Student: What stands out at this site on ADP-ribosylation factor-like protein 1?

Tutor: A loop tyrosine, which the starting antibody Fv contacts through both backbone and side chain. Every structure and effect here is computed, with no binding measured.

Student: The target is: MKVLLVDEYRSVVGGFNTRAGVYSYFKSLFGYREMRILILGLDGAGKTTILYRLQVGEVVTTIPTIGFNVEQVTYKNLTFQVWDLGGQTSIRPYWRCYYSNTDAIIYVVDSSDRDRIGISKEELLAMLKEEELRDAILVILANKQDMKNCMSVAEVHRALGLENLKDRTFQIFKTSAKEGEGLNDSMDWLSNALQSKL

The starting Fv is: VH: EVQLVESGGGLVKPGGSLKLSCAASGFTFNRYSMSWVRQSPEKRLEWVAEVYSSGSNKYYPDTLTGRFTISRDNAKNTLYLEMTSLRSEDTAMYYCASLIGPFEYWGQGTLVTVSA VL: DIVMTQSPSSLAVSVGEKVTMSCRSSQSLLIKVKNKNLLAWFQQKPGQSPKMLIYWASNRYSGVPDRFTGSGSGTDFTLTISSVQAEDLAVYYCKQGLEDETFGGGTKLEIK

Predicted complex (target, then binder):
């Protein structure tokens, strides 16, 4: 995976005027507290594009592990970690190394992928059973809404069984990481939910 | 309550070295970044170092890069500042600080005097 | 680096008078989505470390008397003491918290 420079990232996304955009936003609310956010979902859901659109940091680091790779961006005390869900059950215990101290989960769903939405539901529910993630705020991104005939937000909500989530702070958002839509609204909600939790 | 207590200041000749410590309590130290701020005899305040919660990421102003090293020991809830190649303009009261929510907390400071 | 400029550098007033001091930043401190300015004011009494007075440009820290008012947005900020008391003798600093934190040069308040 190629490292995206901050200046190149800004020109592509057209976002914040400073390199400290999302960081300054979180710092205004949480000060120097470490904030750890996971971006998870099936391969091809658009997780890496979302990571770059958030303008979090200067360097994306790939951390190779057995059976999967973790993409990480750290800027000051703000950390995002990304990997693909799914795959063989034998590697899933190694995911637990990355769950500790997680403040939020951004779960990304390909709204155009009806064939795998059921698998996406299974992975979400399995992840939410992890004790280390019990208190994490959940944001669901119904991504790729720029695609023709994609599932609506309501269809994704139903297909993931979100009506059955209890005792979990969550919200679903319509997004297009390709077009840059919906990410600001989702991050605003996430920051408010994290602030209320503290 | 949040408490930050600095130590290790003293009189040092130009070119010398000192290592400052800051004992922290009253908050989850290993979840927060920490910083050092200094105040000159002219009462100017200047940020001099920041270290993130794990201790691996460290930041300094360009003018101080290479001479000061911030570090932390999360098992001991202690922050450090190692200063080398000290100059007379490094004479200051050194404070450790953290930002918990919007609230900034400072220690009482430890005095470093660099004089021939 | 964001440059913070305070004025005046010092002033002297009598107890009961109104005091206004200024802090200007070289770039905006406003986080538009949250409508918050990352600007803080600190009070440093003689022989003491700086203590937080105001956060988010206009919010009083716990225990700070109502006579202290922070105002302004973007690049121009003001600290006002509506009726100065003898114990307000201090140097007052502004600080931006947007990224690499920087301080103003301070305003020394003296009591006649």
């Amino acid at each position: 995976m190629k490292v995206l420079l901050v200046d190149e990232y800004r020109s592509v996304v057209g976002g914040f005027n400073t390199r400290a955009g999302v960081y300054s936003y979180f710092k205004s609310l949480f000060g120097y507290r470490e904030m750890r956010i996971l971006i998870l979902g099936l391969d091809g859901a658009g997780k890496t594009t979302i990571l770059y659109r958030l303008q979090v940091g200067e360097v994306v680091t790939t951390i190779p592990t057995i059976g999967f790779n973790v993409e990480q961006v750290t800027y000051k005390n703000l950390t995002f970690q990304v990997w693909d869900l799914g795959g063989q059950t034998s590697i899933r215990p190694y995911w637990r190394c990355y769950y500790s101290n997680t403040d939020a989960i951004i779960y990304v769903v390909d709204s155009s992928d009806r064939d795998r939405i059921g698998i996406s539901k299974e992975e979400l529910l399995a992840m939410l059973k992890e004790e280390e993630l019990r208190d994490a705020i959940l944001v669901i991104l119904a991504n790729k809404q720029d695609m023709k005939n994609c599932m609506s937000v309501a269809e994704v909500h139903r297909a993931l069984g979100l009506e059955n989530l209890k005792d979990r702070t969550f919200q679903i958002f319509k997004t297009s990481a390709k077009e840059g839509e919906g990410l600001n609204d989702s991050m605003d909600w996430l920051s408010n939910a994290l602030q209320s939790k503290l | 309550e949040v408490q930050l207590v600095e130590s290790g200041g003293g009189l040092v000749k130009p070119g010398g070295s000192l290592k400052l410590s800051c004992a922290a309590s009253g908050f989850t130290f290993n979840r927060y970044s920490m910083s050092w701020v200094r105040q000159s005899p002219e009462k100017r305040l200047e940020w001099v170092a920041e270290v993130y919660s794990s201790g691996s990421n460290k930041y300094y102003p360009d003018t101080l890069t290479g001479r000061f090293t911030i570090s932390r020991d999360n098992a001991k809830n202690t922050l450090y500042l190692e200063m080398t190649s000290l100059r007379s303009e490094d004479t200051a009261m050194y404070y450790c600080a953290s930002l918990i929510g919007p609230f900034e907390y400072w220690g009482q400071g430890t005095l470093v005097t660099v004089s021939a | 680096d964001i440059v913070m400029t305070q004025s005046p550098s010092s002033l002297a007033v009598s107890v009961g008078e109104k005091v206004t001091m200024s802090c200007r930043s070289s770039q905006s401190l406003l986080i538009k989505v949250k409508n918050k300015n990352l600007l803080a004011w600190f009070q440093q009494k003689p022989g003491q470390s700086p203590k937080m007075l105001i956060y988010w440009a206009s919010n009083r820290y716990s225990g700070v008397p109502d006579r202290f008012t922070g105002s302004g947005s973007g690049t121009d900020f003001t600290l006002t003491i509506s009726s100065v008391q003898a114990e307000d003798l201090a140097v007052y600093y502004c600080k931006q918290g947007l990224e690499d934190e920087t301080f103003g040069g301070g305003t020394k308040l003296e009591i006649k």

With heavy chain (HC) and light chain (LC) each numbered sequentially, would LC D100K change binding?

Tutor: No, predicted binding is essentially the same. This CDR-L3 aspartate forms a salt bridge with target K76, while lysine finds no lasting partner. The bridge seems dispensable.

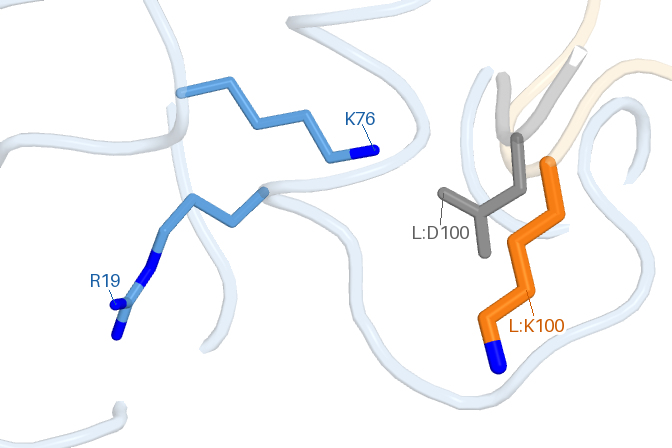
LC D100K near target R19 and K76, with the old side chain gray, the new one orange and target residues blue. Here and below, any dashes link polar atoms that lie close in one sampled model; the discussion ignores those that don't recur across predictions.

Student: Does the HC S33N/LC I31V variant lose affinity?

Tutor: Yes, the predicted loss is large, with no reliable placement on the target. HC S33 lies against that tyrosine, target Y32, and hydrogen-bonds to it backbone to backbone. LC I31 rests on target S24 and Y25. Asparagine may crowd the loop, or valine may underfill the helix contact.

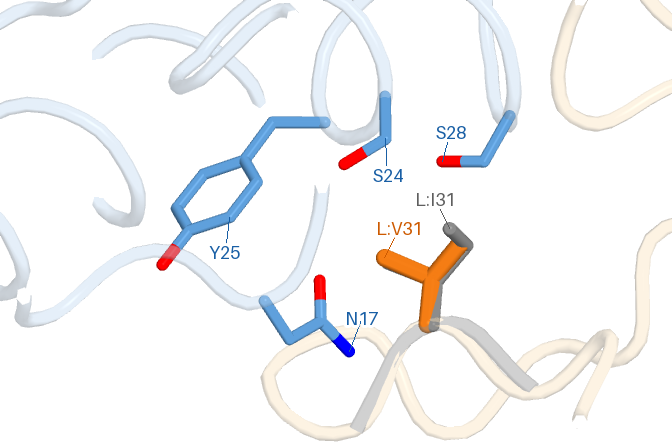
LC I31V near target S24, Y25 and S28.

Student: Explain what HC G101T/LC K34P does.

Tutor: It severely impairs predicted binding, leaving the complex uncertain. HC G101 bonds to the backbone of target G31. LC K34 lies along target Y25 and L29, pairs with D188 and hydrogen-bonds to N192. Proline cannot supply that reach or charge, and threonine restricts the backbone more than glycine, so either could be responsible.

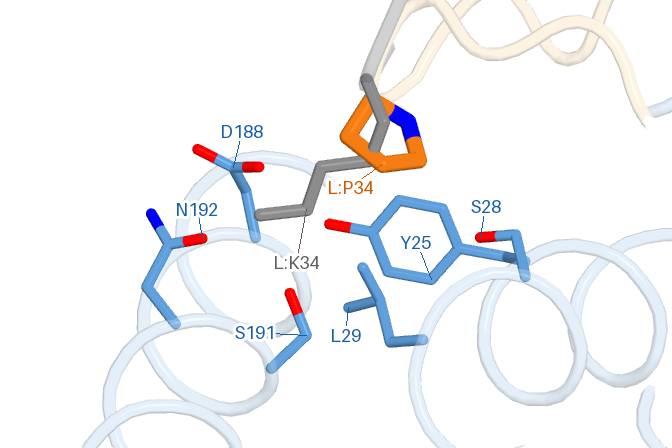
LC K34P laid onto the earlier pose, near target Y25, L29, D188 and N192.

Student: What is the expected outcome of HC S98D/LC E99I?

Tutor: Likely far weaker binding, with no dependable pose. HC S98 only grazes target Y32, but LC E99 pairs with target R19 and hydrogen-bonds to Y75 and K27. Isoleucine removes a useful carboxylate, while aspartate may put one somewhere unwelcome.

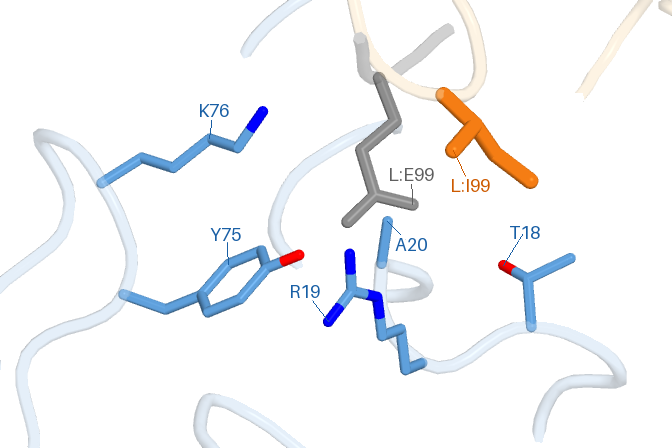
LC E99I laid onto the earlier pose, near target R19, Y75 and K76.

Student: With LC D100R as the only difference, would binding remain the same?

Tutor: Yes, about the same in the prediction. Like lysine, arginine gives up the bridge to target K76 and gains nothing steady. The starting design remains the incumbent.

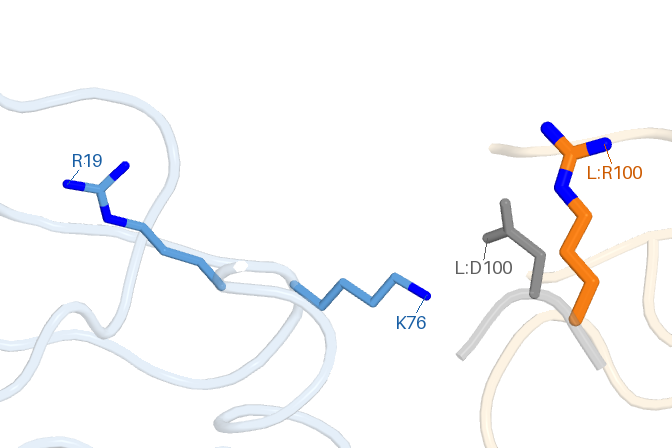
LC D100R near target R19 and K76.

Student: LC L38N: keep or toss?

Tutor: Keep; predicted binding improves, making this the incumbent. The CDR-L1 leucine merely rests against target S28, whereas asparagine hydrogen-bonds to it. An amide plausibly suits that helix serine better than a hydrocarbon does. LC E99 also gains a backbone-mediated bond to target K76.

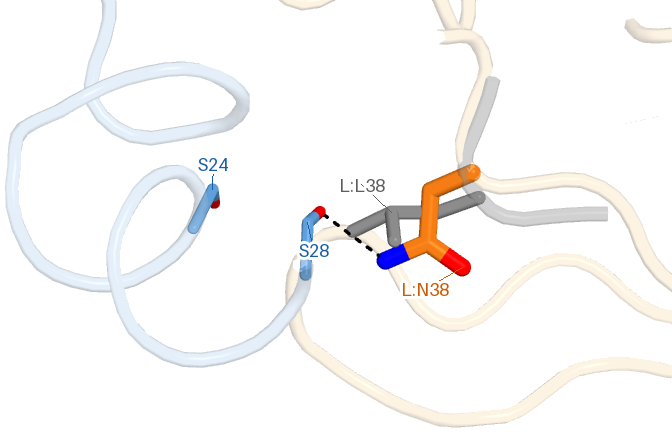
LC L38N near target S24 and S28.

Student: Would HC P102H/LC W56T bind differently from the incumbent?

Tutor: Yes, more weakly, as modelled. LC W56 bonds to the backbone of target S28 and covers L29; threonine does neither. Histidine makes its own bond to that backbone, where proline hardly made contact, but LC N38 loses its S28 bond and LC K34 loses L29. The exchange apparently doesn't pay.

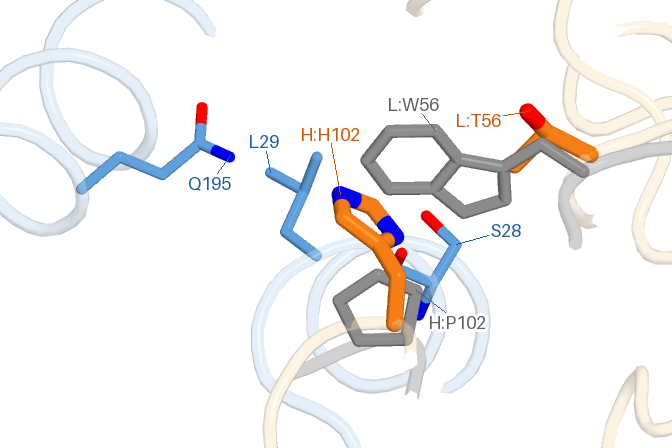
HC P102H/LC W56T near target S28, L29 and Q195.

Student: Does HC L99Y lose affinity?

Tutor: Yes, the predicted loss is large, and no convincing complex forms. This CDR-H3 leucine nestles against target K27, G31 and Y32 while bonding to the Y32 backbone. A longer aromatic side chain probably disrupts that fit.

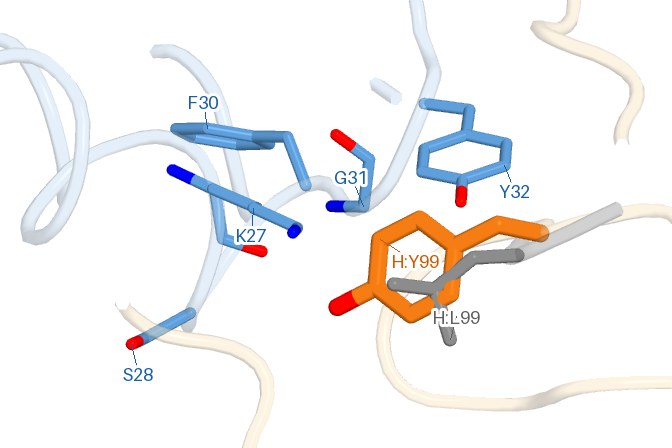
HC L99Y laid onto the earlier pose, near target K27, G31 and Y32.

Student: What does HC G55R do?

Tutor: It leaves predicted binding about unchanged, so the incumbent stands. Neither residue holds the target from this CDR-H2 position. Elsewhere, HC Y52 and Y59 gain contact with target N77 and K76, while HC R31 loses its bridge to target E34.

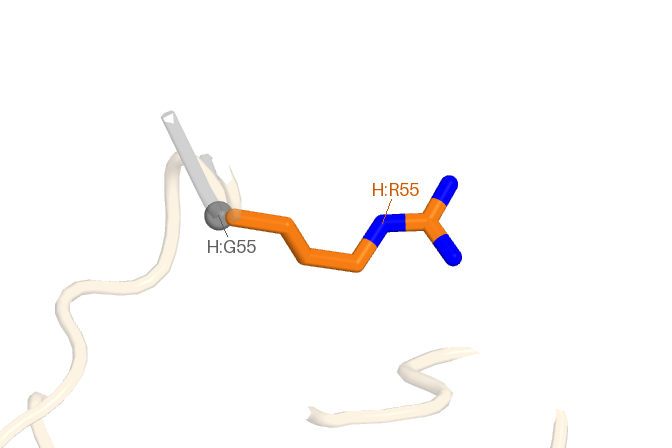
HC G55R, with no target residue close enough to draw.

Student: And the expected outcome of HC G55R/LC E99D?

Tutor: Likely improved binding, and both changes carry forward. The shorter aspartate keeps the bonds to target K27 and Y75, settles against Y23 and Y75, and forms a salt bridge with K76. HC R55 still has no steady partner and was neutral alone, so the aspartate is the probable source of the gain.

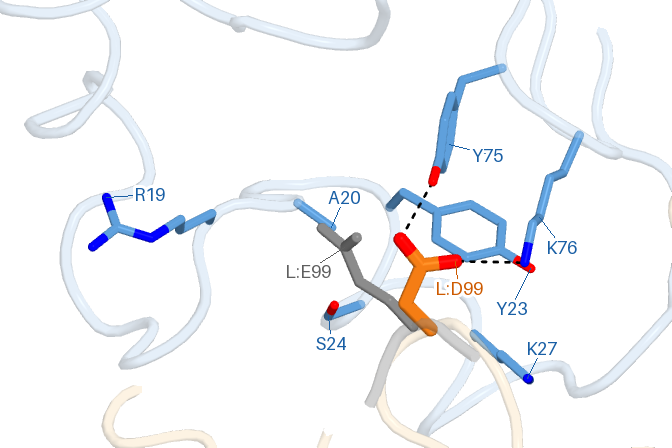
LC E99D near target Y23, K27, Y75 and K76.

Student: With only HC G101P/LC N38D added, would binding remain the same?

Tutor: No, it is predicted to decrease. Proline, which has no backbone NH, loses the bonds glycine makes to target F30 and G31 and bonds to Y32 instead. Aspartate trades target S28 for Y23 and K27. The whole pose shifts, and HC R31 loses target E34, N101 and D103. Either change could drive that shift.

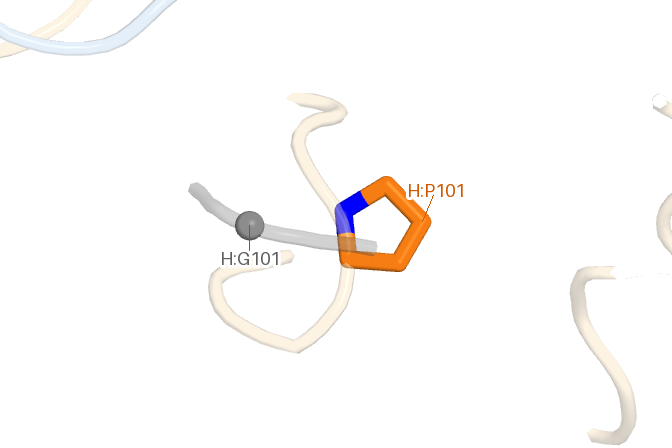
HC G101P with the old binder laid onto the new pose and no target residue close enough to draw.

Student: HC S33G: keep or toss?

Tutor: Keep; modelled binding improves, giving a new incumbent. Glycine retains the backbone bond to target Y32 without the serine's side-chain contact. HC Y52 now meets that tyrosine, and HC E50 pairs with target K76. Removing the side chain may let its neighbours close in, which would also fit the poor showing of the variant containing asparagine here.

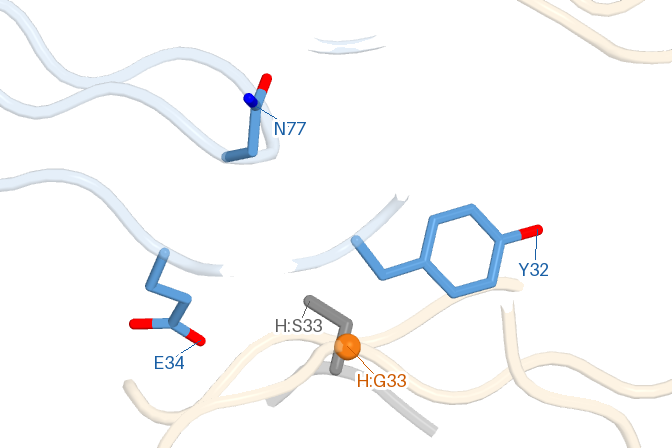
HC S33G near target Y32, E34 and N77.

Student: Would LC V33A/LC G97S bind any differently?

Tutor: No, the prediction is much the same, so the incumbent stays. Alanine still touches target Y25 but no longer D188, and serine loses the glycine's backbone bond to target K27. HC E50 gains a bond to target Y32, perhaps compensating.

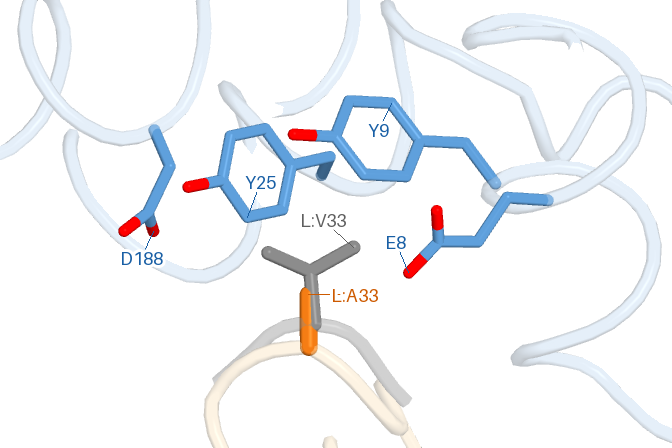
LC V33A near target Y25 and D188.

Student: Does HC E50N lose affinity?

Tutor: Yes, predicted affinity falls sharply, and the pose becomes unreliable. The CDR-H2 glutamate lies against target K76 and balances its charge. Asparagine is shorter and neutral. Earlier designs docked without that bridge, however, so its loss may not be the whole explanation.

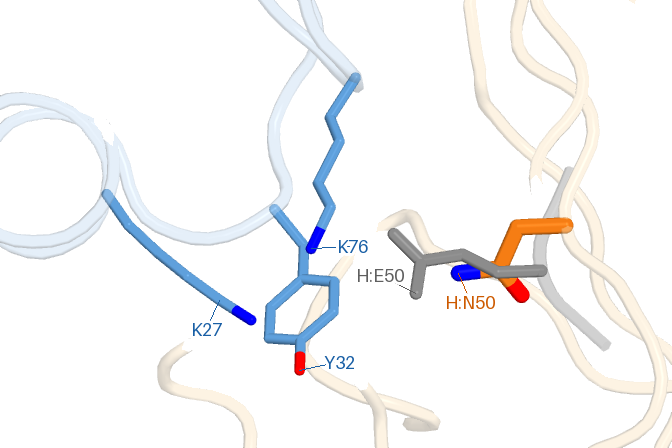
HC E50N near target K27, Y32 and K76.

Student: Explain what HC L99Y/HC G101R does.

Tutor: It impairs predicted binding. Tyrosine only brushes target Y32, without the leucine's backbone bond, and arginine loses the glycine's bonds to target F30 and G31. HC P102 picks up contact with target Y32, apparently too little to replace that backbone pairing.

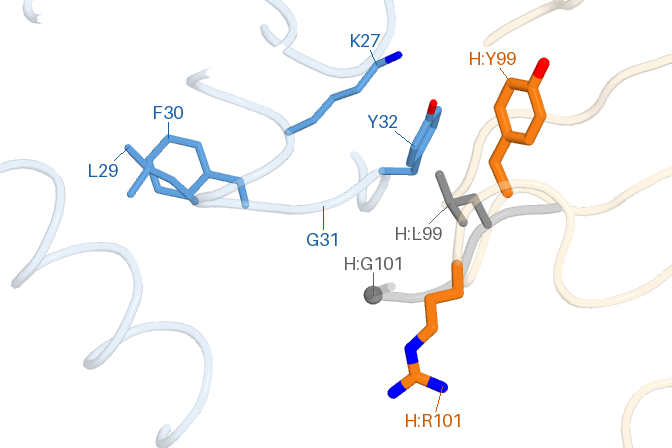
HC L99Y/HC G101R near target F30, G31 and Y32.

Student: Which design is best overall?

Tutor: The one carrying HC S33G/HC G55R/LC L38N/LC E99D, with a confidently modelled interface and far better predicted binding than the start: VH: EVQLVESGGGLVKPGGSLKLSCAASGFTFNRYGMSWVRQSPEKRLEWVAEVYSSRSNKYYPDTLTGRFTISRDNAKNTLYLEMTSLRSEDTAMYYCASLIGPFEYWGQGTLVTVSA VL: DIVMTQSPSSLAVSVGEKVTMSCRSSQSLLIKVKNKNNLAWFQQKPGQSPKMLIYWASNRYSGVPDRFTGSGSGTDFTLTISSVQAEDLAVYYCKQGLDDETFGGGTKLEIK

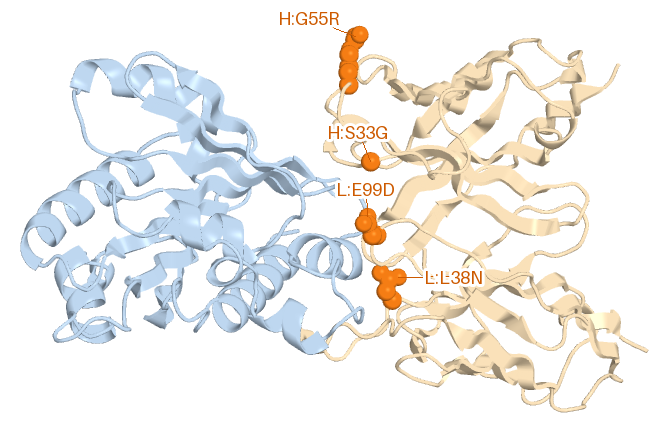
The final complex, with the target pale blue, the binder pale orange and side chains that differ from the start as orange spheres.

Student: What does this target want from a binder?

Tutor: The predictions favor close backbone pairing with target F30 through E34, using glycine at HC 33 and 101, leucine at HC 99, and HC R31. Around target K76 they favor carboxylates at HC 50 and LC 99, the latter preferably aspartate. Along the helix bearing target S28, they favor an amide at LC 38 and support retaining LC I31, K34 and W56, though those three were changed only in pairs. HC 55 and LC 100 tolerate positive residues without clear benefit.

They disfavor tyrosine at HC 99 and asparagine at HC 50. Also be wary of enlarging either glycine or removing the charge at LC 99, although that evidence comes from paired changes.